Successive replacements in a nanobody against the FAD assembly factor SdhE

The target is the FAD assembly factor SdhE from a Rhodobiaceae bacterium, with the sequence MNKILIRKLIYRSWHRGTKELDMILGNFAESNLHNLNETELNEYLVILDEEDPDLYQWLVNNQNPNKNIDMNIINKIRNFINDNKISYD
The starting binder is a nanobody, numbered sequentially along its chain, with the sequence QVQLVESGGGLVQPGGSLRLSCAASGSGSLLLMIGWYRQAPGEQRESVASMRASGRIEYADSVKGRFTISRDNAKNTVALQMNSLKPEDTAVYYCHAVFLEGLSLADYWGQGTQVTVSS

The predicted pose of the binder on its target:
Amino acid sequence: MNKILIRKLIYRSWHRGTKELDMILGNFAESNLHNLNETELNEYLVILDEEDPDLYQWLVNNQNPNKNIDMNIINKIRNFINDNKISYD
Amino acid sequence: QVQLVESGGGLVQPGGSLRLSCAASGSGSLLLMIGWYRQAPGEQRESVASMRASGRIEYADSVKGRFTISRDNAKNTVALQMNSLKPEDTAVYYCHAVFLEGLSLADYWGQGTQVTVSS
Repeated sequence: MNKILIRKLIYRSWHRGTKELDMILGNFAESNLHNLNETELNEYLVILDEEDPDLYQWLVNNQNPNKNIDMNIINKIRNFINDNKISYD
Repeated sequence: QVQLVESGGGLVQPGGSLRLSCAASGSGSLLLMIGWYRQAPGEQRESVASMRASGRIEYADSVKGRFTISRDNAKNTVALQMNSLKPEDTAVYYCHAVFLEGLSLADYWGQGTQVTVSS
């Protein structure tokens, strides 16, 4: 069942080794992975295997990957980031 | 920069209720966690309740079932509903938030609001 994979991916998301990505990906995983189908969960697993500098560029600096990466998950993470930014008064 | 402003503290009798509010304002920083700490005289500051951007909520054991953290309709405001208050809840309550600013995490604290539970 997908529940075991989801638990593993949430754990991996929190334990990458940089505080910033741990907080971004950990929060994304906790709120979003239950809504992903099996194909999307495998896409997320591929994203988690990427290097921290690349992920920072793609997720925080909005640079597009120059390799064959499925943008479906990248866009979901970018949307999560944007949805949690505070507004100006 | 980010500013946190608490309100809602005061004096209440045991068994009473208070609702604390924390308003966050800033320049579009990513909010990753927001919550409440408290500090009684002579004690260390302790976590009371927190809410992650994911929506996950954690409470200190001493307040479970009595306190409820929630976000108001605006994403920038968090509230702490405190019911069945006890003298042991007397403390200064601080809003705390963690943001991603640029490429680094930043912690912010409010000035604190006094909660006093006394007969």
All structures and all effects on binding described here are computed predictions; none has been measured.

The first mutant carries R52T, in CDR2 of the binder. In the starting design, which is the first incumbent (the best design so far), R52 lies against W14 of the target and forms a salt bridge with the target's E30. R52T likely makes the binder much looser than the incumbent, by prediction, and the starting design is retained. No reliable placement of T52 is predicted, so its new contacts cannot be described. Threonine is short and uncharged and cannot replace the salt bridge, which may contribute, although that loss alone does not clearly account for so large a drop.

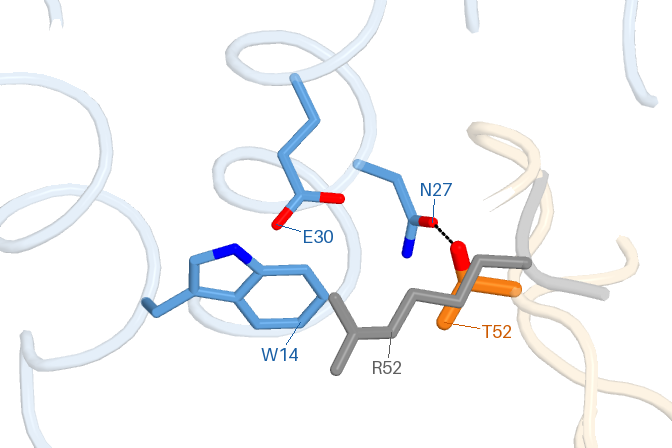
Close-up of R52T, with the old side chain in gray, the new one in orange and target residues W14, N27 and E30 in blue. Throughout, dashed lines are the polar contacts of just the one model drawn; the discussion ignores those that don't recur across predictions.

The next mutant tests L103R in CDR3. L103 of the incumbent rests on Y56 and V60 of the target, a largely nonpolar contact. The L103R variant is predicted to behave as a badly compromised binder, and the incumbent is unchanged. The model gives no dependable position for R103. A plausible reason is that a long, charged side chain is poorly suited to a place where leucine meets the side chains of a valine and a tyrosine.

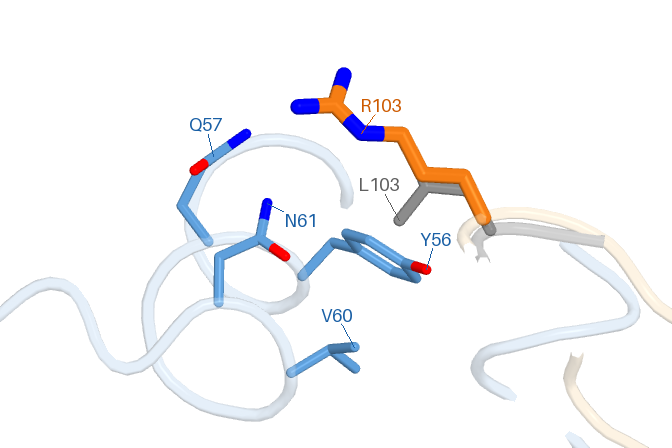
Close-up of L103R, with target residues Y56, Q57, V60 and N61.

One position further along CDR3, the replacement is S104D. S104 sits at the edge of the interface, only just within reach of the target's E20. Probably, S104D leaves the binder binding the target far less tightly, according to the prediction, and it is not carried forward. The pose of D104 is too uncertain to interpret. The likeliest contribution is charge: aspartate brings a negative group close to the glutamate E20, and the two should repel.

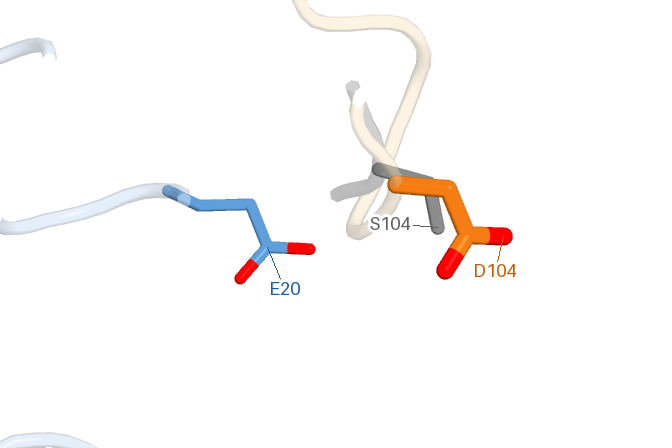
Close-up of S104D, with target residue E20.

Here L103F is examined, again on the starting design, where L103 contacts Y56 and V60 of the target. Predicted binding is essentially unaffected by it, and the incumbent keeps its leucine. F103 is placed against Y56 and N61, and its backbone hydrogen-bonds to Y56, while the binder's M33 loses its contact with the target's M23. Phenylalanine is larger than leucine but still nonpolar, so the position appears to accept it, with gains and losses that may roughly cancel.

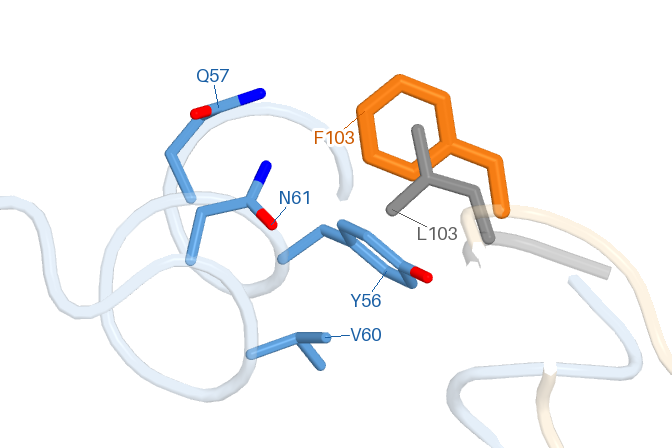
Close-up of L103F, with target residues Y56, Q57, V60 and N61.

In CDR2, the replacement is A53L. A53 contacts the target's N27 and hydrogen-bonds to it through its own backbone. A53L likely makes the binder tighter than the incumbent, a plain predicted gain, and the A53L mutant becomes the new incumbent. L53 keeps both interactions with N27 and also reaches F80 and N84 of the target. Elsewhere, the binder's V98 now meets M23 and L103 meets N61, whereas L31 loses a backbone hydrogen bond with N84 and L100 loses its contacts with E20 and V60. The larger nonpolar side chain probably helps by covering target surface, F80 included, that alanine is too short to reach.

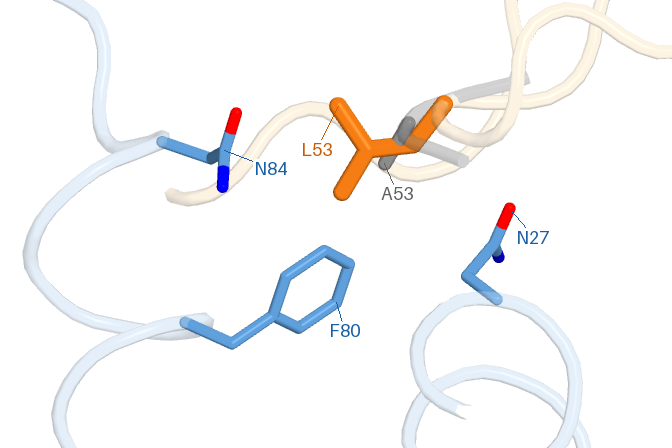
Close-up of A53L, with target residues N27, F80 and N84.

A triple mutant of this design combines G26L and S27D in CDR1 with S54P in CDR2. G26 lies near I86 and Y88 of the target, S27 rests on Y88, and S54 contacts E30, hydrogen-bonding to it and, through its backbone, to N27. The triple variant is predicted to behave as a severely compromised binder, and A53L remains the only change carried forward. None of the three new residues has a trustworthy modelled position. Proline restricts the backbone and has no hydroxyl group, so it may disturb the S54 interactions, but the three replacements cannot be separated.

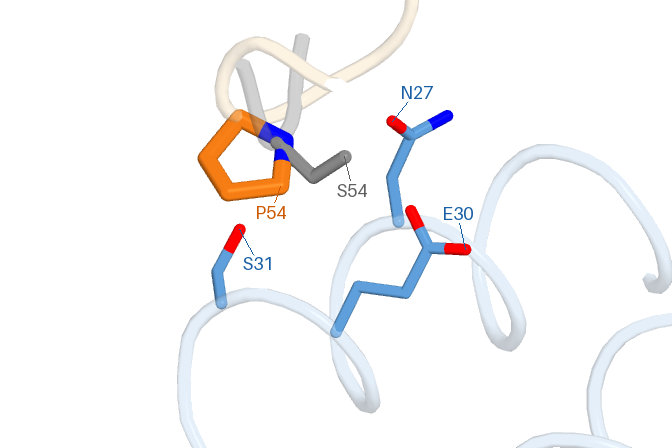
Close-up of S54P, with the variant laid onto the earlier design's pose and target residues N27, E30 and S31.

S54K takes up the same CDR2 position alone, where S54 makes the contacts with N27 and E30 just described. Probably, S54K leaves the binder binding the target much less tightly, on the computed ranking, and serine is kept. K54 cannot be placed with confidence. Lysine's charge should in principle suit E30, so its bulk is the more likely problem at a position where a small residue sits close to the target.

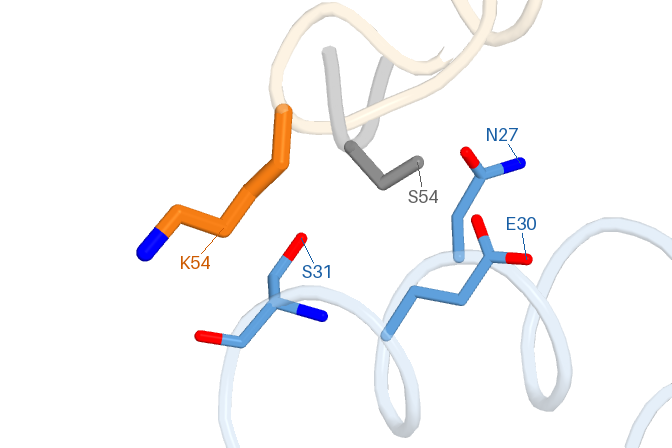
Close-up of S54K, with the variant laid onto the earlier design's pose and target residues N27, E30 and S31.

Here S29R, in CDR1, is examined. S29 pairs with I86 of the target through a backbone-to-backbone hydrogen bond. Predicted binding is enhanced by it, plainly though not dramatically, and S29R joins A53L in the new incumbent. The backbone pairing with I86 persists. Nearby, the side chain of the binder's S27 gains a hydrogen bond to the backbone of S87, and N76 regains contact with I86, while V98 loses M23. The arginine side chain itself has no listed contact, so its own part in the gain remains unexplained.

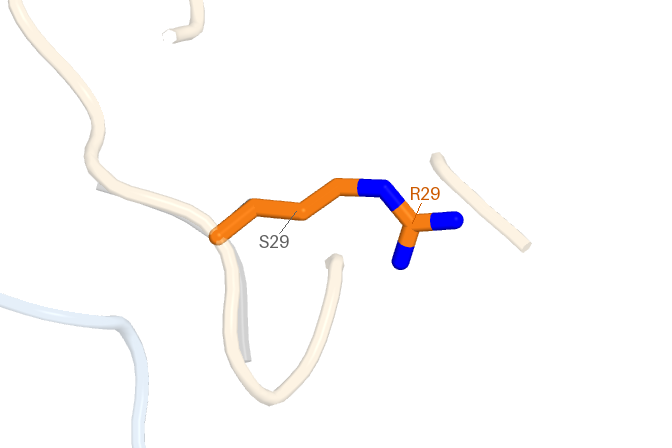
Close-up of S29R, with no target residue close enough to be drawn.

The next mutant combines S54T in CDR2 with G102S and L103F in CDR3. S54 contacts N27 and E30, G102 lies close to V60, and L103 touches V60 and N61 while its backbone hydrogen-bonds to Y56. Together, the three replacements likely make the binder far looser than the incumbent, by prediction, and none is kept. All three new residues lack a confident pose. L103F was neutral by itself in the starting design, which turns some suspicion on the other two, but the background has since changed and the cause stays open.

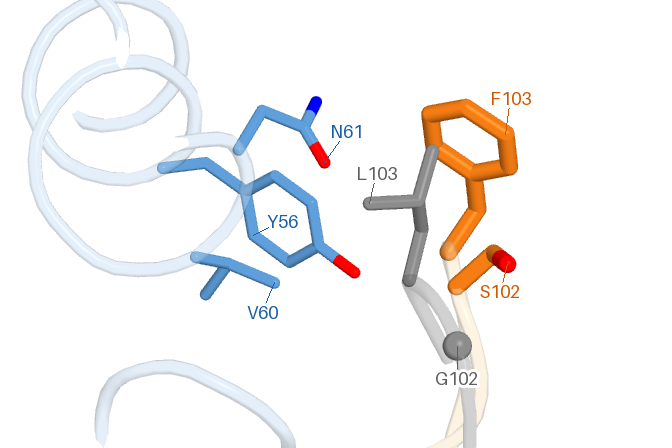
Close-up of L103F and G102S, with target residues Y56, V60 and N61.

L105K alters a CDR3 leucine that contacts K19, E20 and M23 of the target and hydrogen-bonds to E20 through its backbone. The L105K variant is predicted to behave as a heavily compromised binder, and L105 stays. K105 has no reliable modelled position. Lysine places a positive charge near the target's K19 and gives up a nonpolar partner for M23; the proximity of E20 evidently does not compensate in the model.

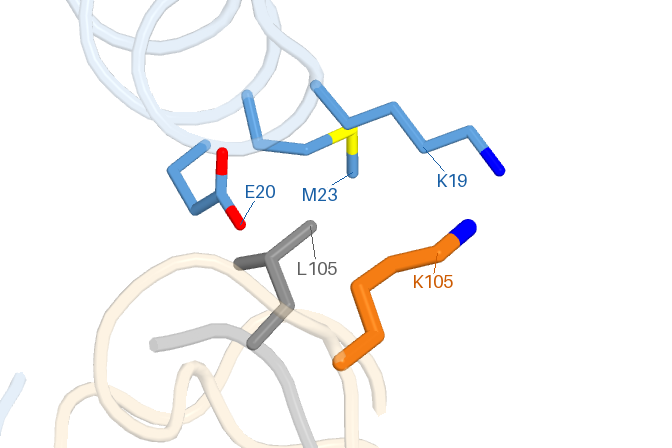
Close-up of L105K, with target residues K19, E20 and M23.

R52E returns to CDR2, where R52 of the incumbent now lies against W14 with no steady salt bridge listed. Probably, R52E leaves the binder binding the target less tightly, a plain predicted loss, and arginine is retained. E52 still meets W14 and gains a hydrogen bond to N27, but S27 loses its bond to the backbone of S87, S54 exchanges its bond to E30 for one to N27, and R56 moves off E30. A negative charge introduced near the target's E30 is a reasonable explanation.

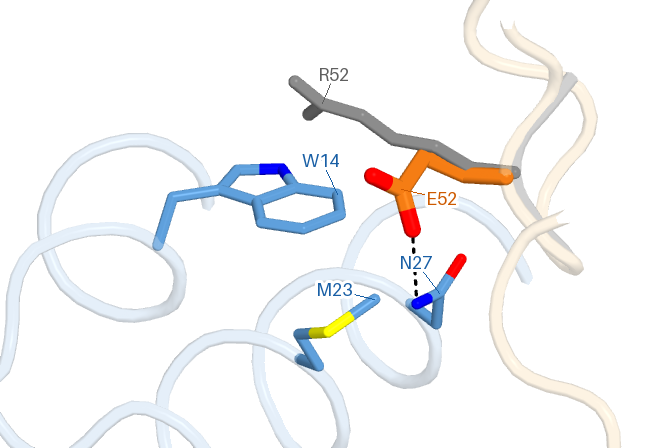
Close-up of R52E, with target residues W14, M23 and N27.

Another triple mutant joins L31D in CDR1 to R52P and S54T in CDR2. L31 lies only near N84 and I86, R52 rests on W14, and S54 contacts N27 and E30. Predicted binding to the target is strongly diminished by the combination, and the incumbent stands. No dependable position emerges for D31, P52 or T54. Proline may disturb the CDR2 backbone, but the result cannot be assigned to any one replacement.

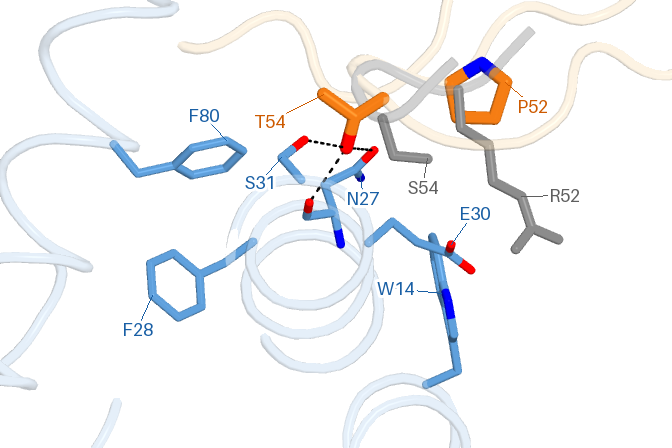
Close-up of S54T and R52P, with target residues W14, N27, F28, E30, S31 and F80.

R52A removes most of the side chain that rests on W14. R52A likely makes the binder neither tighter nor looser than the incumbent, as modelled, and arginine is kept. A52 still touches W14; M33 gains contact with M23, while S54 loses its hydrogen bond to E30. In this background, the long charged side chain seems dispensable, perhaps because the contact with W14 survives without it.

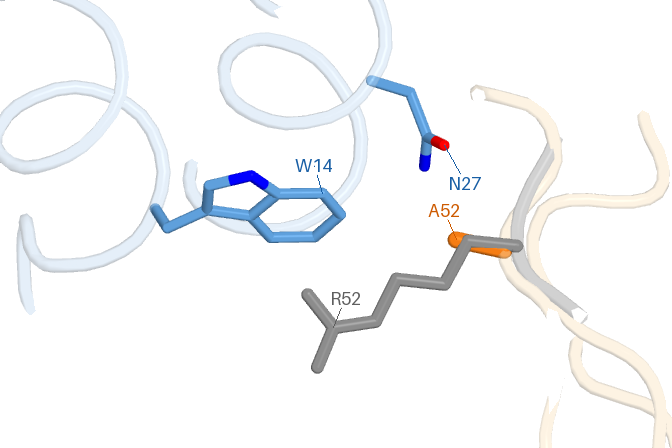
Close-up of R52A, with target residues W14 and N27.

The next mutant carries L32P in CDR1, R52K in CDR2 and S104R in CDR3. L32 rests on M23, R52 on W14, and S104 sits near E20. The variant is predicted to behave as a severely compromised binder, and nothing is carried forward. The new residues have no confident placement. Proline is the most disruptive change in kind, being both smaller than leucine and conformationally restricted, yet its share is not isolated.

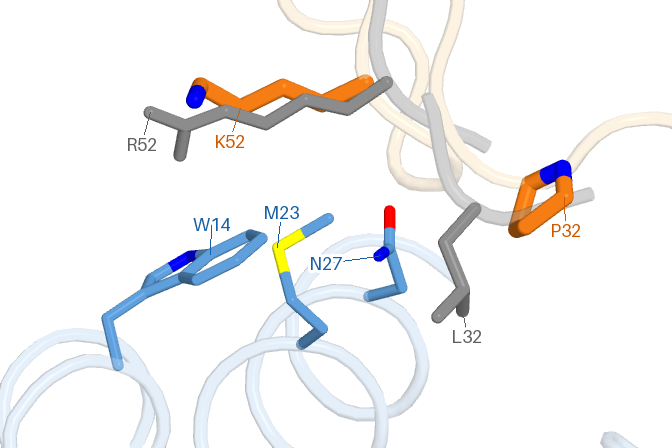
Close-up of R52K and L32P, with the variant laid onto the earlier design's pose and target residues W14, M23 and N27.

S27A, L53W and L105P are then combined. S27 rests on Y88 and its side chain hydrogen-bonds to the backbone of S87; L53 contacts N27, F80 and N84; L105 contacts K19, E20 and M23. Probably, the trio leaves the binder binding the target far less tightly, in the prediction, and the incumbent is unchanged. None of the new side chains can be located reliably. Alanine cannot make the side-chain hydrogen bond of S27, but the effects of the three remain entangled.

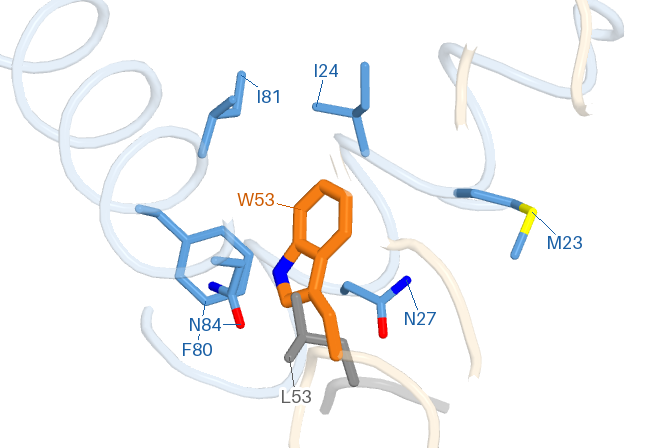
Close-up of L53W, with target residues M23, I24, N27, F80, I81 and N84.

Here S27R and L31M, in CDR1, are examined with S104R, in CDR3. S27 makes the contacts with S87 and Y88 already described, L31 lies near N84 and I86, and S104 is at the edge of E20. Predicted binding is plainly enhanced by the combination, and all three replacements enter the new incumbent beside A53L and S29R. The R27 side chain hydrogen-bonds to the backbone of S87 and rests on S87 and Y88, while its backbone, like that of G26, hydrogen-bonds to D89. M31 has no steady contact, and R104 lies only near E20 and Y56. The added contacts cluster around R27, whose positive charge should suit the acidic D89, but its effect is not separated from the others.

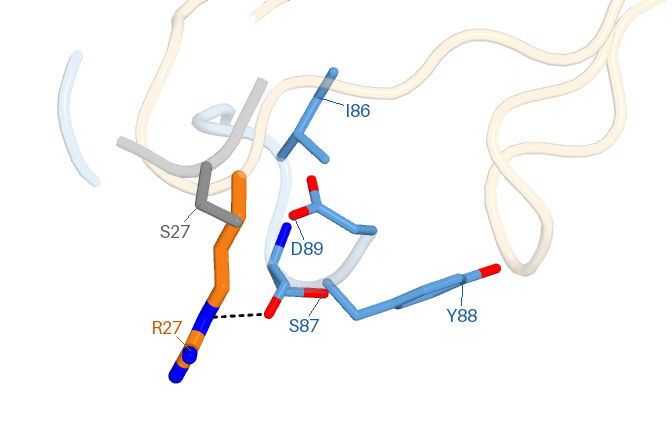
Close-up of S27R, with target residues I86, S87, Y88 and D89.

L103Y changes the CDR3 leucine that touches V60 and N61 and whose backbone hydrogen-bonds to Y56. L103Y likely makes the binder looser than the incumbent, a plain predicted loss, and leucine is retained. Y103 keeps all of these interactions and adds contact with the Y56 side chain, so the contacts do not explain the loss.

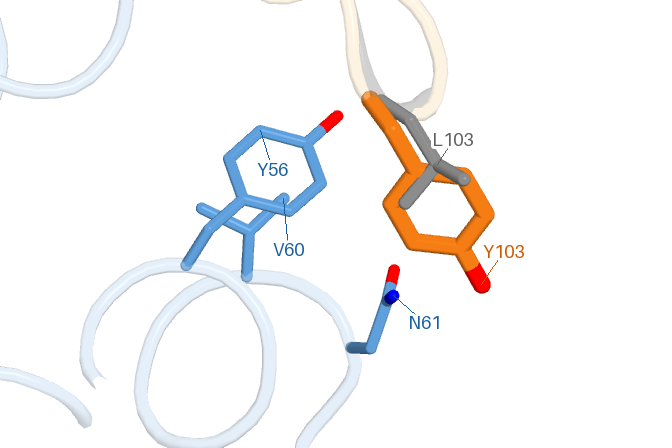
Close-up of L103Y, with target residues Y56, V60 and N61.

The best design overall is therefore the mutant carrying S27R, S29R, L31M, A53L and S104R, predicted to bind far better than the starting design, with the sequence QVQLVESGGGLVQPGGSLRLSCAASGRGRLMLMIGWYRQAPGEQRESVASMRLSGRIEYADSVKGRFTISRDNAKNTVALQMNSLKPEDTAVYYCHAVFLEGLRLADYWGQGTQVTVSS

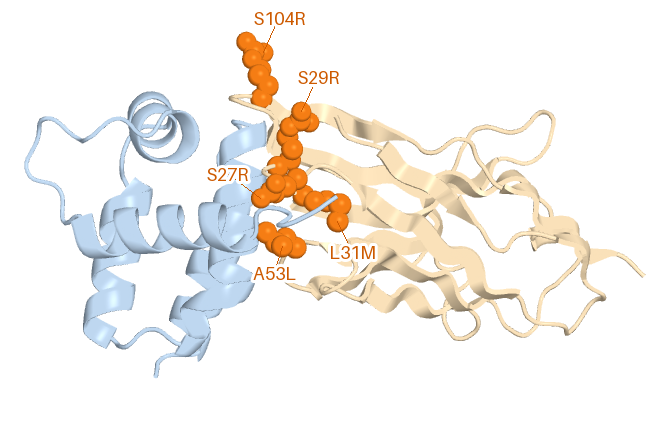
The whole final complex, with the target in pale blue, the binder in pale orange and the side chains that differ from the start as orange spheres.

The predictions favor a binder that meets the target's helices with nonpolar side chains and its C-terminal loop with backbone hydrogen bonds and polar or positive groups. At position 53, leucine is favored over alanine, since it reaches F80 and N84 as well as N27; tryptophan there was tried only within a failing trio. Position 105 favors leucine against K19, E20 and M23, and lysine is to be avoided. Position 103 favors leucine, with phenylalanine tolerated in the starting design, tyrosine worse and arginine much worse. Position 54, beside N27 and E30, favors the small serine: lysine fails alone, and proline and threonine appear only in failing combinations. At position 52, arginine is a sound choice and alanine matches it in a later background, but glutamate is worse and threonine much worse in the starting design. Along the loop from K85 to D89, arginine at 29 is favored, and arginine at 27 is promising, though it was tested only in company. Near E20, aspartate at 104 is to be avoided; arginine there appears in one improved trio and one failed one, so its own value remains open.